Interviewer: The target is a KTSC domain-containing protein from Pseudomonadota: MPSTSIREARYDPDTRILSVWFRASGLRYDYDDVPPEIYAAYKSAFSKGRFFNAFIRDHYKYRRHR

The starting antibody Fv, numbered sequentially along each chain, is: VH: QVQLVQSGAEVKKPGSSVKVSCKASGGTPILYLDSWVRQAPGQGLEYLGWILTAAGKTKYNEKFKGRVTITADKSTSTAYMELSSLRSEDTAVYYCARFDFDVQNLYFTTVYWGQGTMVTVSS VL: DVVMTQSPLSLPVTLGQPASISCRSSQSVLDDDGLNQEYWFQQRPGQSPRRLIYKVSNRDSGVPDRFSGSGSGTDFTLKISRVEAEDVGVYYCMQFSLKHQTFGQGTKLEIK

Folding the sequences together gives this model.
Amino acid sequence: MPSTSIREARYDPDTRILSVWFRASGLRYDYDDVPPEIYAAYKSAFSKGRFFNAFIRDHYKYRRHR
Amino acid sequence: QVQLVQSGAEVKKPGSSVKVSCKASGGTPILYLDSWVRQAPGQGLEYLGWILTAAGKTKYNEKFKGRVTITADKSTSTAYMELSSLRSEDTAVYYCARFDFDVQNLYFTTVYWGQGTMVTVSS
Amino acid sequence: DVVMTQSPLSLPVTLGQPASISCRSSQSVLDDDGLNQEYWFQQRPGQSPRRLIYKVSNRDSGVPDRFSGSGSGTDFTLKISRVEAEDVGVYYCMQFSLKHQTFGQGTKLEIK
């Protein structure tokens, strides 16, 4: 799976929403019900894009932020 | 350094269910999959499914979809596999296997295996 | 689904001679979700499987250097440079990722 270029990610532990801004599109997507352990692993990964593609992109409901 | 200890052998009648446990000790990996594999007598290894305990996510081999349920209890470090609607062809040794994950380098580093649980399904 | 095909399925070998086991996947194992891995497992008689090789060519801890793995794309090979009596057992290749988990049929290695 090709690496995804992420400009920024923010996580709210109270809502468990992970917000991701993609570099190519500039768009923000919000991912629901992301466990804190998954975010912690994401932050420690050397390739955030590859981690995102493997463990986040297709594993949680999401919406584009308007 | 992780050890996986499974529940004991079971003899079951067709149509019943079996639930096999797999308790982990020794290490506490940050991210891992607890997986289930079976081996019928004289046959090869067959994958049943996995649970990513940190996320509560599961995936099942479609051959067993609807009959297999994999769960985990973080507080006891124990994973479970339940196979329902048992048939004689489900007679096998059932293994749990833990795939540890290196989150920094994005690969599965080590695989630990349980000792196996013989499940015999006979009329 | 991914199918892993091993050859040969039966491998009688004289002690001290080399052995080679082939494994072919029906789909590329290079990258499915970034985590696709090709493994080799050994199962000695009466024992649980044990991993020998991960990431195509890396030996697990405690695996003798007479074992080597190689390959790319869909074709993979396990070699034993000099077979010893303790090598008797069944060898499985495996493709593992979050999306695909498939064993080959197994290759039974016997000393003749």

Designer: Every structure and outcome here is computed, and none comes from a binding measurement.

Interviewer: What happens with heavy-chain K57→R and L106→M?

Designer: Computed binding goes up, and this becomes the working design. Heavy-chain R57 hydrogen bonds to target H59, whose backbone the lysine reached, but no longer touches target Y60. The more flexible methionine lies against target R50 and F51, as leucine did. Heavy-chain Q104 and N105 lose target F46, so the contacts don't readily explain the gain.

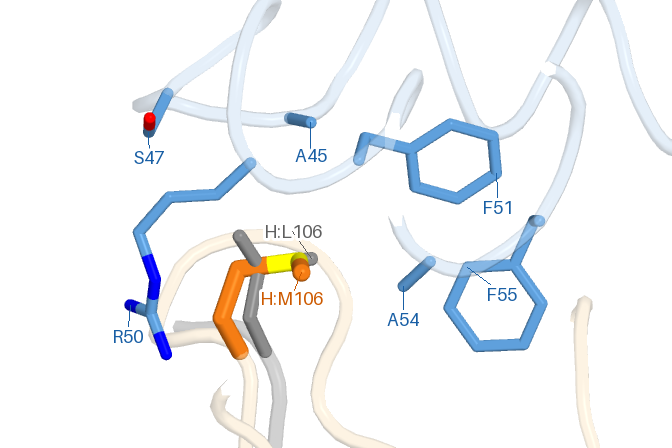
Heavy-chain L106→M beside target R50 and F51, with the old side chain gray, the new one orange and target residues blue. Each close-up shows one of several predicted models, with close polar atoms joined by dashes; a bond that most other predictions lack is treated as absent in the text.

Interviewer: How about heavy-chain L31→N and L52→W, with light-chain G34→A?

Designer: That is predicted to be severely damaging, and no reliable binding arrangement emerges. Heavy-chain L31 sat against target A41, F51 and F55, and heavy-chain L52 also met F55. The glycine's backbone hydrogen bonded to target R50. Polarity or extra bulk may disrupt this hydrophobic patch, but no mutation can be singled out.

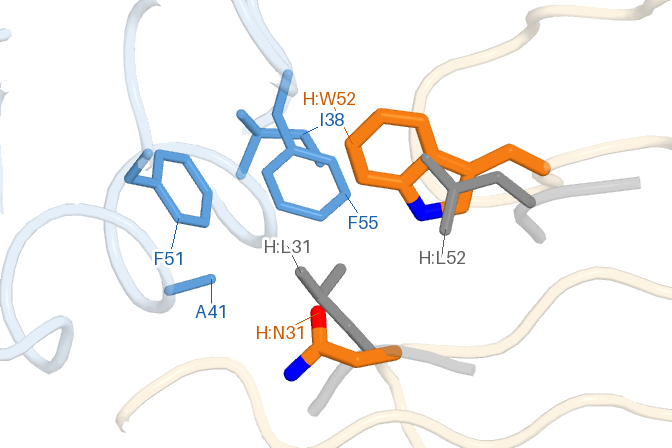
Heavy-chain L31→N and L52→W with target A41, F51 and F55.

Interviewer: And heavy-chain I30→Q with L31→K?

Designer: Computed binding goes down sharply, again without a dependable model of the complex. Both original CDR-H1 residues touched target A41, with the leucine also reaching target F51 and F55. Burying a charge there is probably costly, although the glutamine may contribute.

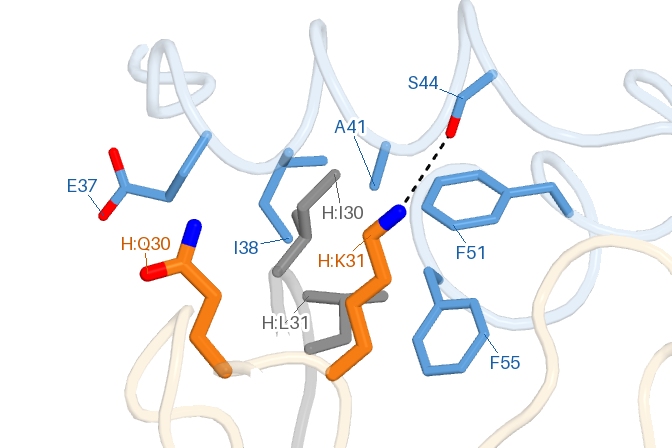
Heavy-chain I30→Q and L31→K with target A41, F51 and F55.

Interviewer: What about heavy-chain V103→P and light-chain G34→D?

Designer: The pair is predicted to be advantageous and is carried forward. In CDR-H3, valine touched target A41, A45 and F51. Proline meets target S44 and A45 and makes a backbone hydrogen bond with target F46, while heavy-chain F101 gains target F51. Its ring may help shape the loop. Light-chain D34 loses glycine's bond to target R50, though negative charge near that arginine could still help.

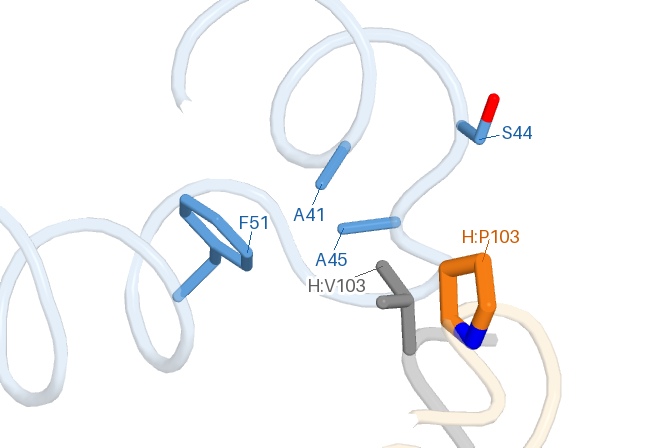
Heavy-chain V103→P with target A41, S44, A45 and F51.

Interviewer: What do heavy-chain A54→S and light-chain L35→F do?

Designer: They are predicted to be tolerated, without benefit, so the working design stays. Serine touches target E37 as alanine did. Phenylalanine keeps leucine's contacts with target A54 and F55 and adds target R50, which gains a salt bridge to light-chain D31 and loses one to D32. These changes may offset each other.

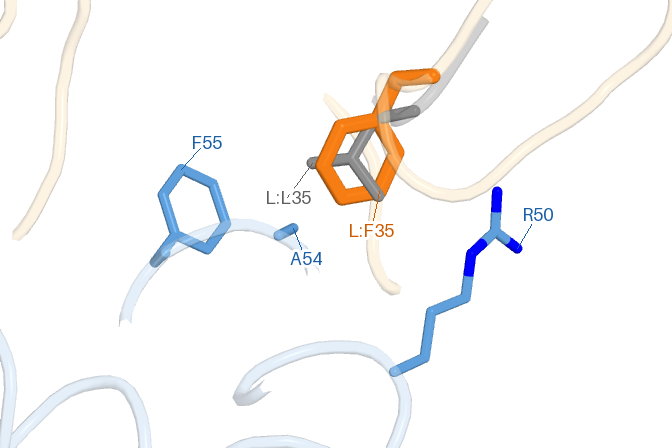
Light-chain L35→F with target R50, A54 and F55.

Interviewer: And heavy-chain M106→L with light-chain D32→W?

Designer: Computed binding goes down. Leucine keeps target R50 and F51 but lacks methionine's contact with target A45. Tryptophan gives up aspartate's salt bridge to target R50 and rests against target M1 instead. Either loss could matter.

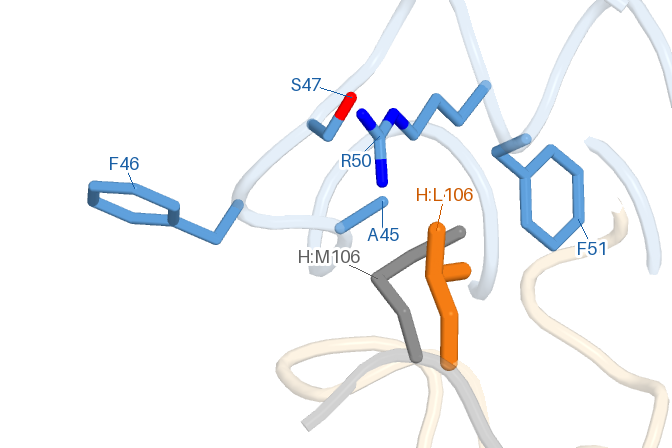
Heavy-chain M106→L with target A45, R50 and F51.

Interviewer: What if light-chain D32→W comes with heavy-chain R57→N?

Designer: This variant is also predicted to be damaging. Asparagine stays against target H59 and hydrogen bonds to it, while tryptophan loses the salt bridge to target R50 and finds no lasting partner. Its presence in both variants makes tryptophan a suspect, but it never appears alone.

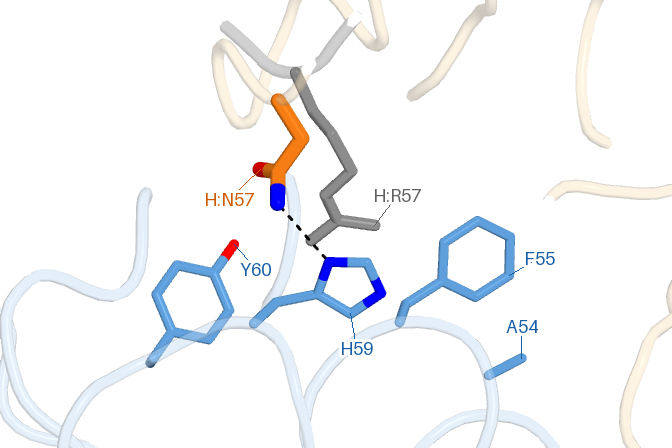
Heavy-chain R57→N with target H59 and Y60.

Interviewer: How do heavy-chain L52→H and F101→P fare?

Designer: Computed binding goes down steeply, and the binder cannot be placed with confidence. Both original residues touched target F55, and the phenylalanine also met target F51. A more polar histidine and the loss of an aromatic ring probably leave that surface poorly covered. Proline may also distort CDR-H3 at this position.

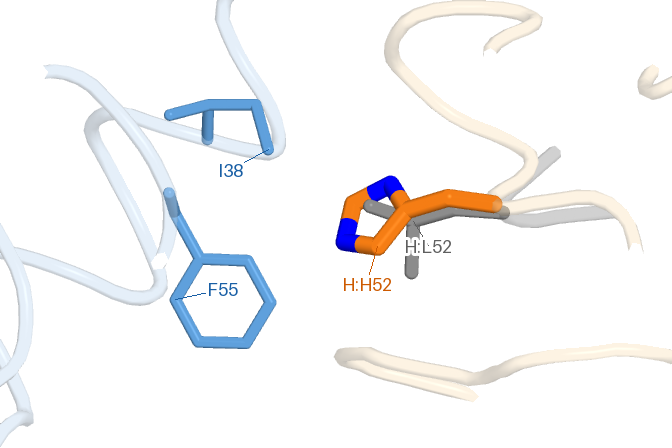
Heavy-chain L52→H with target I38 and F55, the variant laid onto the earlier design's pose.

Interviewer: And heavy-chain A55→G with light-chain D32→T?

Designer: Computed binding is about unchanged, and neither is kept. Glycine gives up target I38 and only grazes target P35, but heavy-chain A54 picks up I38. Threonine loses the salt bridge to target R50, which suggests that this particular bridge is dispensable and that its loss alone doesn't explain the tryptophan variants.

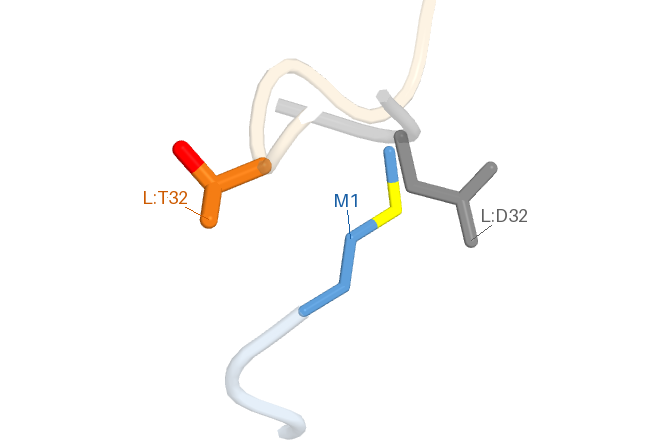
Light-chain D32→T with target M1, the old binder laid onto the new pose.

Interviewer: What about heavy-chain F101→R and light-chain D32→E?

Designer: They are predicted to be very damaging. Arginine leaves target F51 and F55, instead touching target A41 and hydrogen bonding to S44. Glutamate trades the salt bridge with target R50 for a backbone hydrogen bond. Since that bridge seems dispensable, lost aromatic packing is the likelier cause.

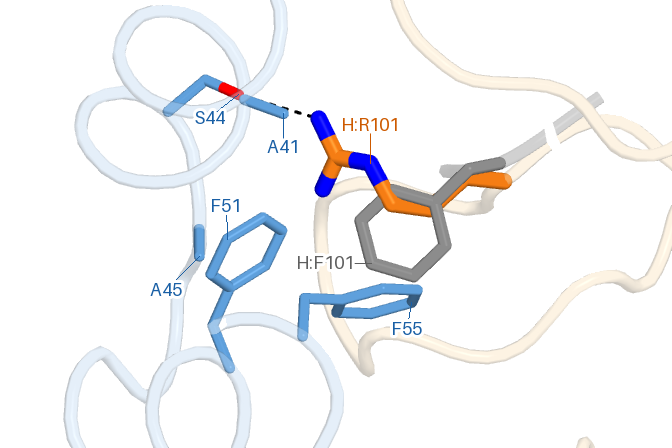
Heavy-chain F101→R with target A41, S44, F51 and F55.

Interviewer: What comes of heavy-chain A55→F and F101→Y?

Designer: Computed binding goes far down, with no trustworthy docked structure. The alanine sat against target I38, where a large ring may not fit. Tyrosine adds a hydroxyl to a ring that lay against target F51 and F55, possibly burying it without a partner. Either explanation is tentative.

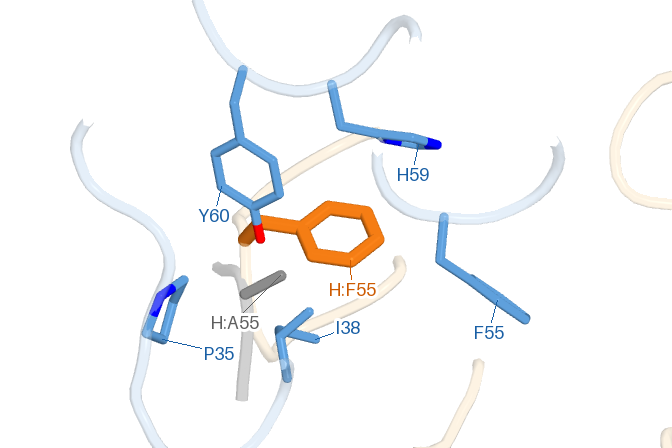
Heavy-chain A55→F with target P35, I38 and Y60.

Interviewer: And heavy-chain L52→D with A54→R?

Designer: This CDR-H2 pair is predicted to be strongly damaging. Arginine adds a salt bridge to target E37, which alanine simply touched, but aspartate only brushes target F55, where leucine packed. Heavy-chain I30, L31 and A55 also lose target A40, A41 and I38, respectively. The new charge pair apparently cannot repay the lost hydrophobic contact.

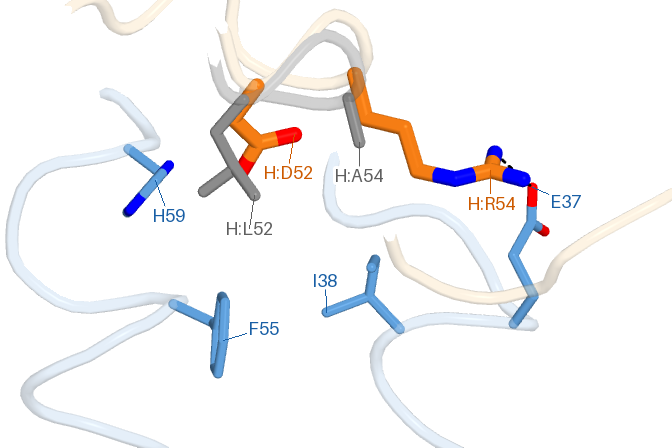
Heavy-chain L52→D and A54→R with target E37, F55 and H59, the old binder laid onto the new pose.

Interviewer: How about heavy-chain A54→L, R57→S and P103→V?

Designer: Together they send computed binding down. Leucine adds target I38 to E37, and serine hydrogen bonds to target H59 where arginine leaned on it. Valine regains target A41 and F51 but lacks proline's backbone bond to target F46. Heavy-chain I30, L31 and A55 again lose target A40, A41 and I38, so local gains may come at their neighbours' expense.

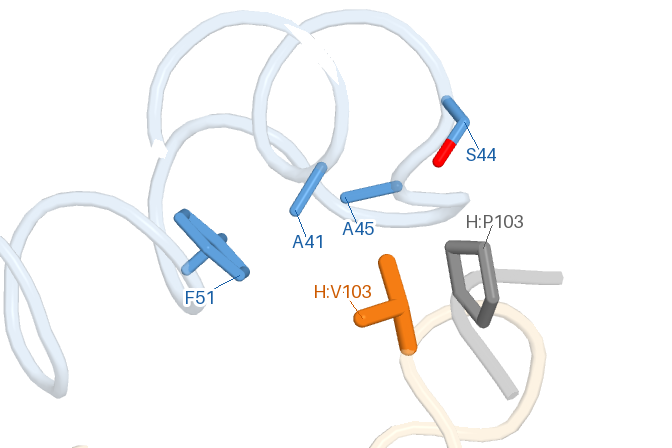
Heavy-chain P103→V with target A41, S44, A45 and F51.

Interviewer: What of heavy-chain A55→G and N105→E, with light-chain D32→T?

Designer: The combination is predicted to be tolerated, leaving the working design as it is. Glycine again gives up target I38, and threonine only skims target R50. Heavy-chain position 105 has no consistent target contact with either side chain, which may be why the added charge matters little.

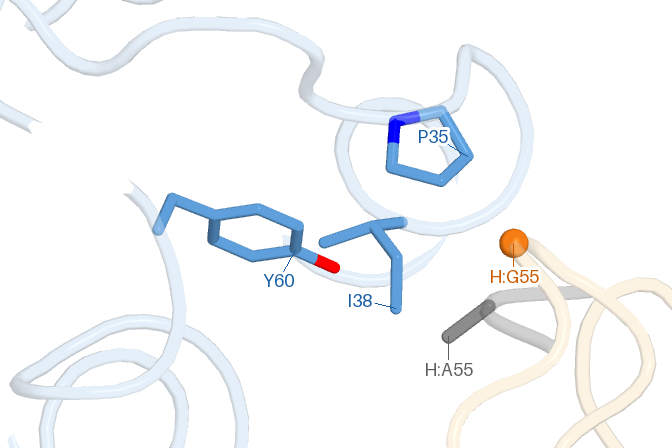
Heavy-chain A55→G with target P35, I38 and Y60.

Interviewer: And heavy-chain Q104→Y and T110→K, with light-chain V29→I?

Designer: Computed binding goes up, and all three are kept. Glutamine hardly reached target S44 and F46. Tyrosine lies against F46 and takes over the backbone hydrogen bond from heavy-chain P103, which gains target F51. Light-chain D31 also forms a salt bridge with target R50. Aromatic packing is a plausible cause, but the other mutations, though lacking stable target contacts, could act indirectly.

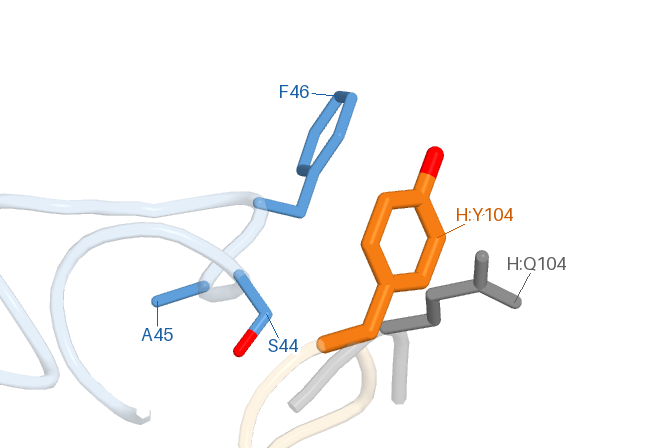
Heavy-chain Q104→Y with target S44, A45 and F46.

Interviewer: Which design is best overall?

Designer: The one carrying heavy-chain K57→R, V103→P, Q104→Y, L106→M and T110→K, with light-chain V29→I and G34→D. Its computed binding is far better than the starting design's, and its modelled interface is moderately confident.

Its sequence is: VH: QVQLVQSGAEVKKPGSSVKVSCKASGGTPILYLDSWVRQAPGQGLEYLGWILTAAGRTKYNEKFKGRVTITADKSTSTAYMELSSLRSEDTAVYYCARFDFDPYNMYFTKVYWGQGTMVTVSS VL: DVVMTQSPLSLPVTLGQPASISCRSSQSILDDDDLNQEYWFQQRPGQSPRRLIYKVSNRDSGVPDRFSGSGSGTDFTLKISRVEAEDVGVYYCMQFSLKHQTFGQGTKLEIK

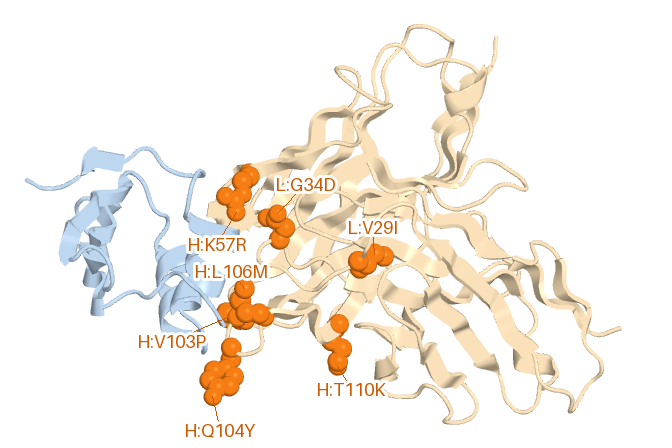
The whole final complex, with the target pale blue, the binder pale orange and side chains that differ from the start as orange spheres.

Interviewer: What does this target want from a binder?

Designer: The predictions favor hydrophobic cover over target F51 and F55, supplied by heavy-chain L31, L52, F101 and M106 and light-chain L35 and L98. Beside the target's A45 and F46 loop, they favor proline at heavy-chain 103 and an aromatic residue at 104, with a backbone hydrogen bond to F46.

Polar partners surround that core. Light-chain CDR-L1 aspartates meet target R50, heavy-chain framework K74 pairs with target E37, and heavy-chain R57 meets target H59.

The predictions argue against polar or charged replacements at heavy-chain 31, 52 and 101, and against large rings at heavy-chain 52 and 55 or light-chain 32. Because the mutations always come in groups, each preference for a single position remains an inference.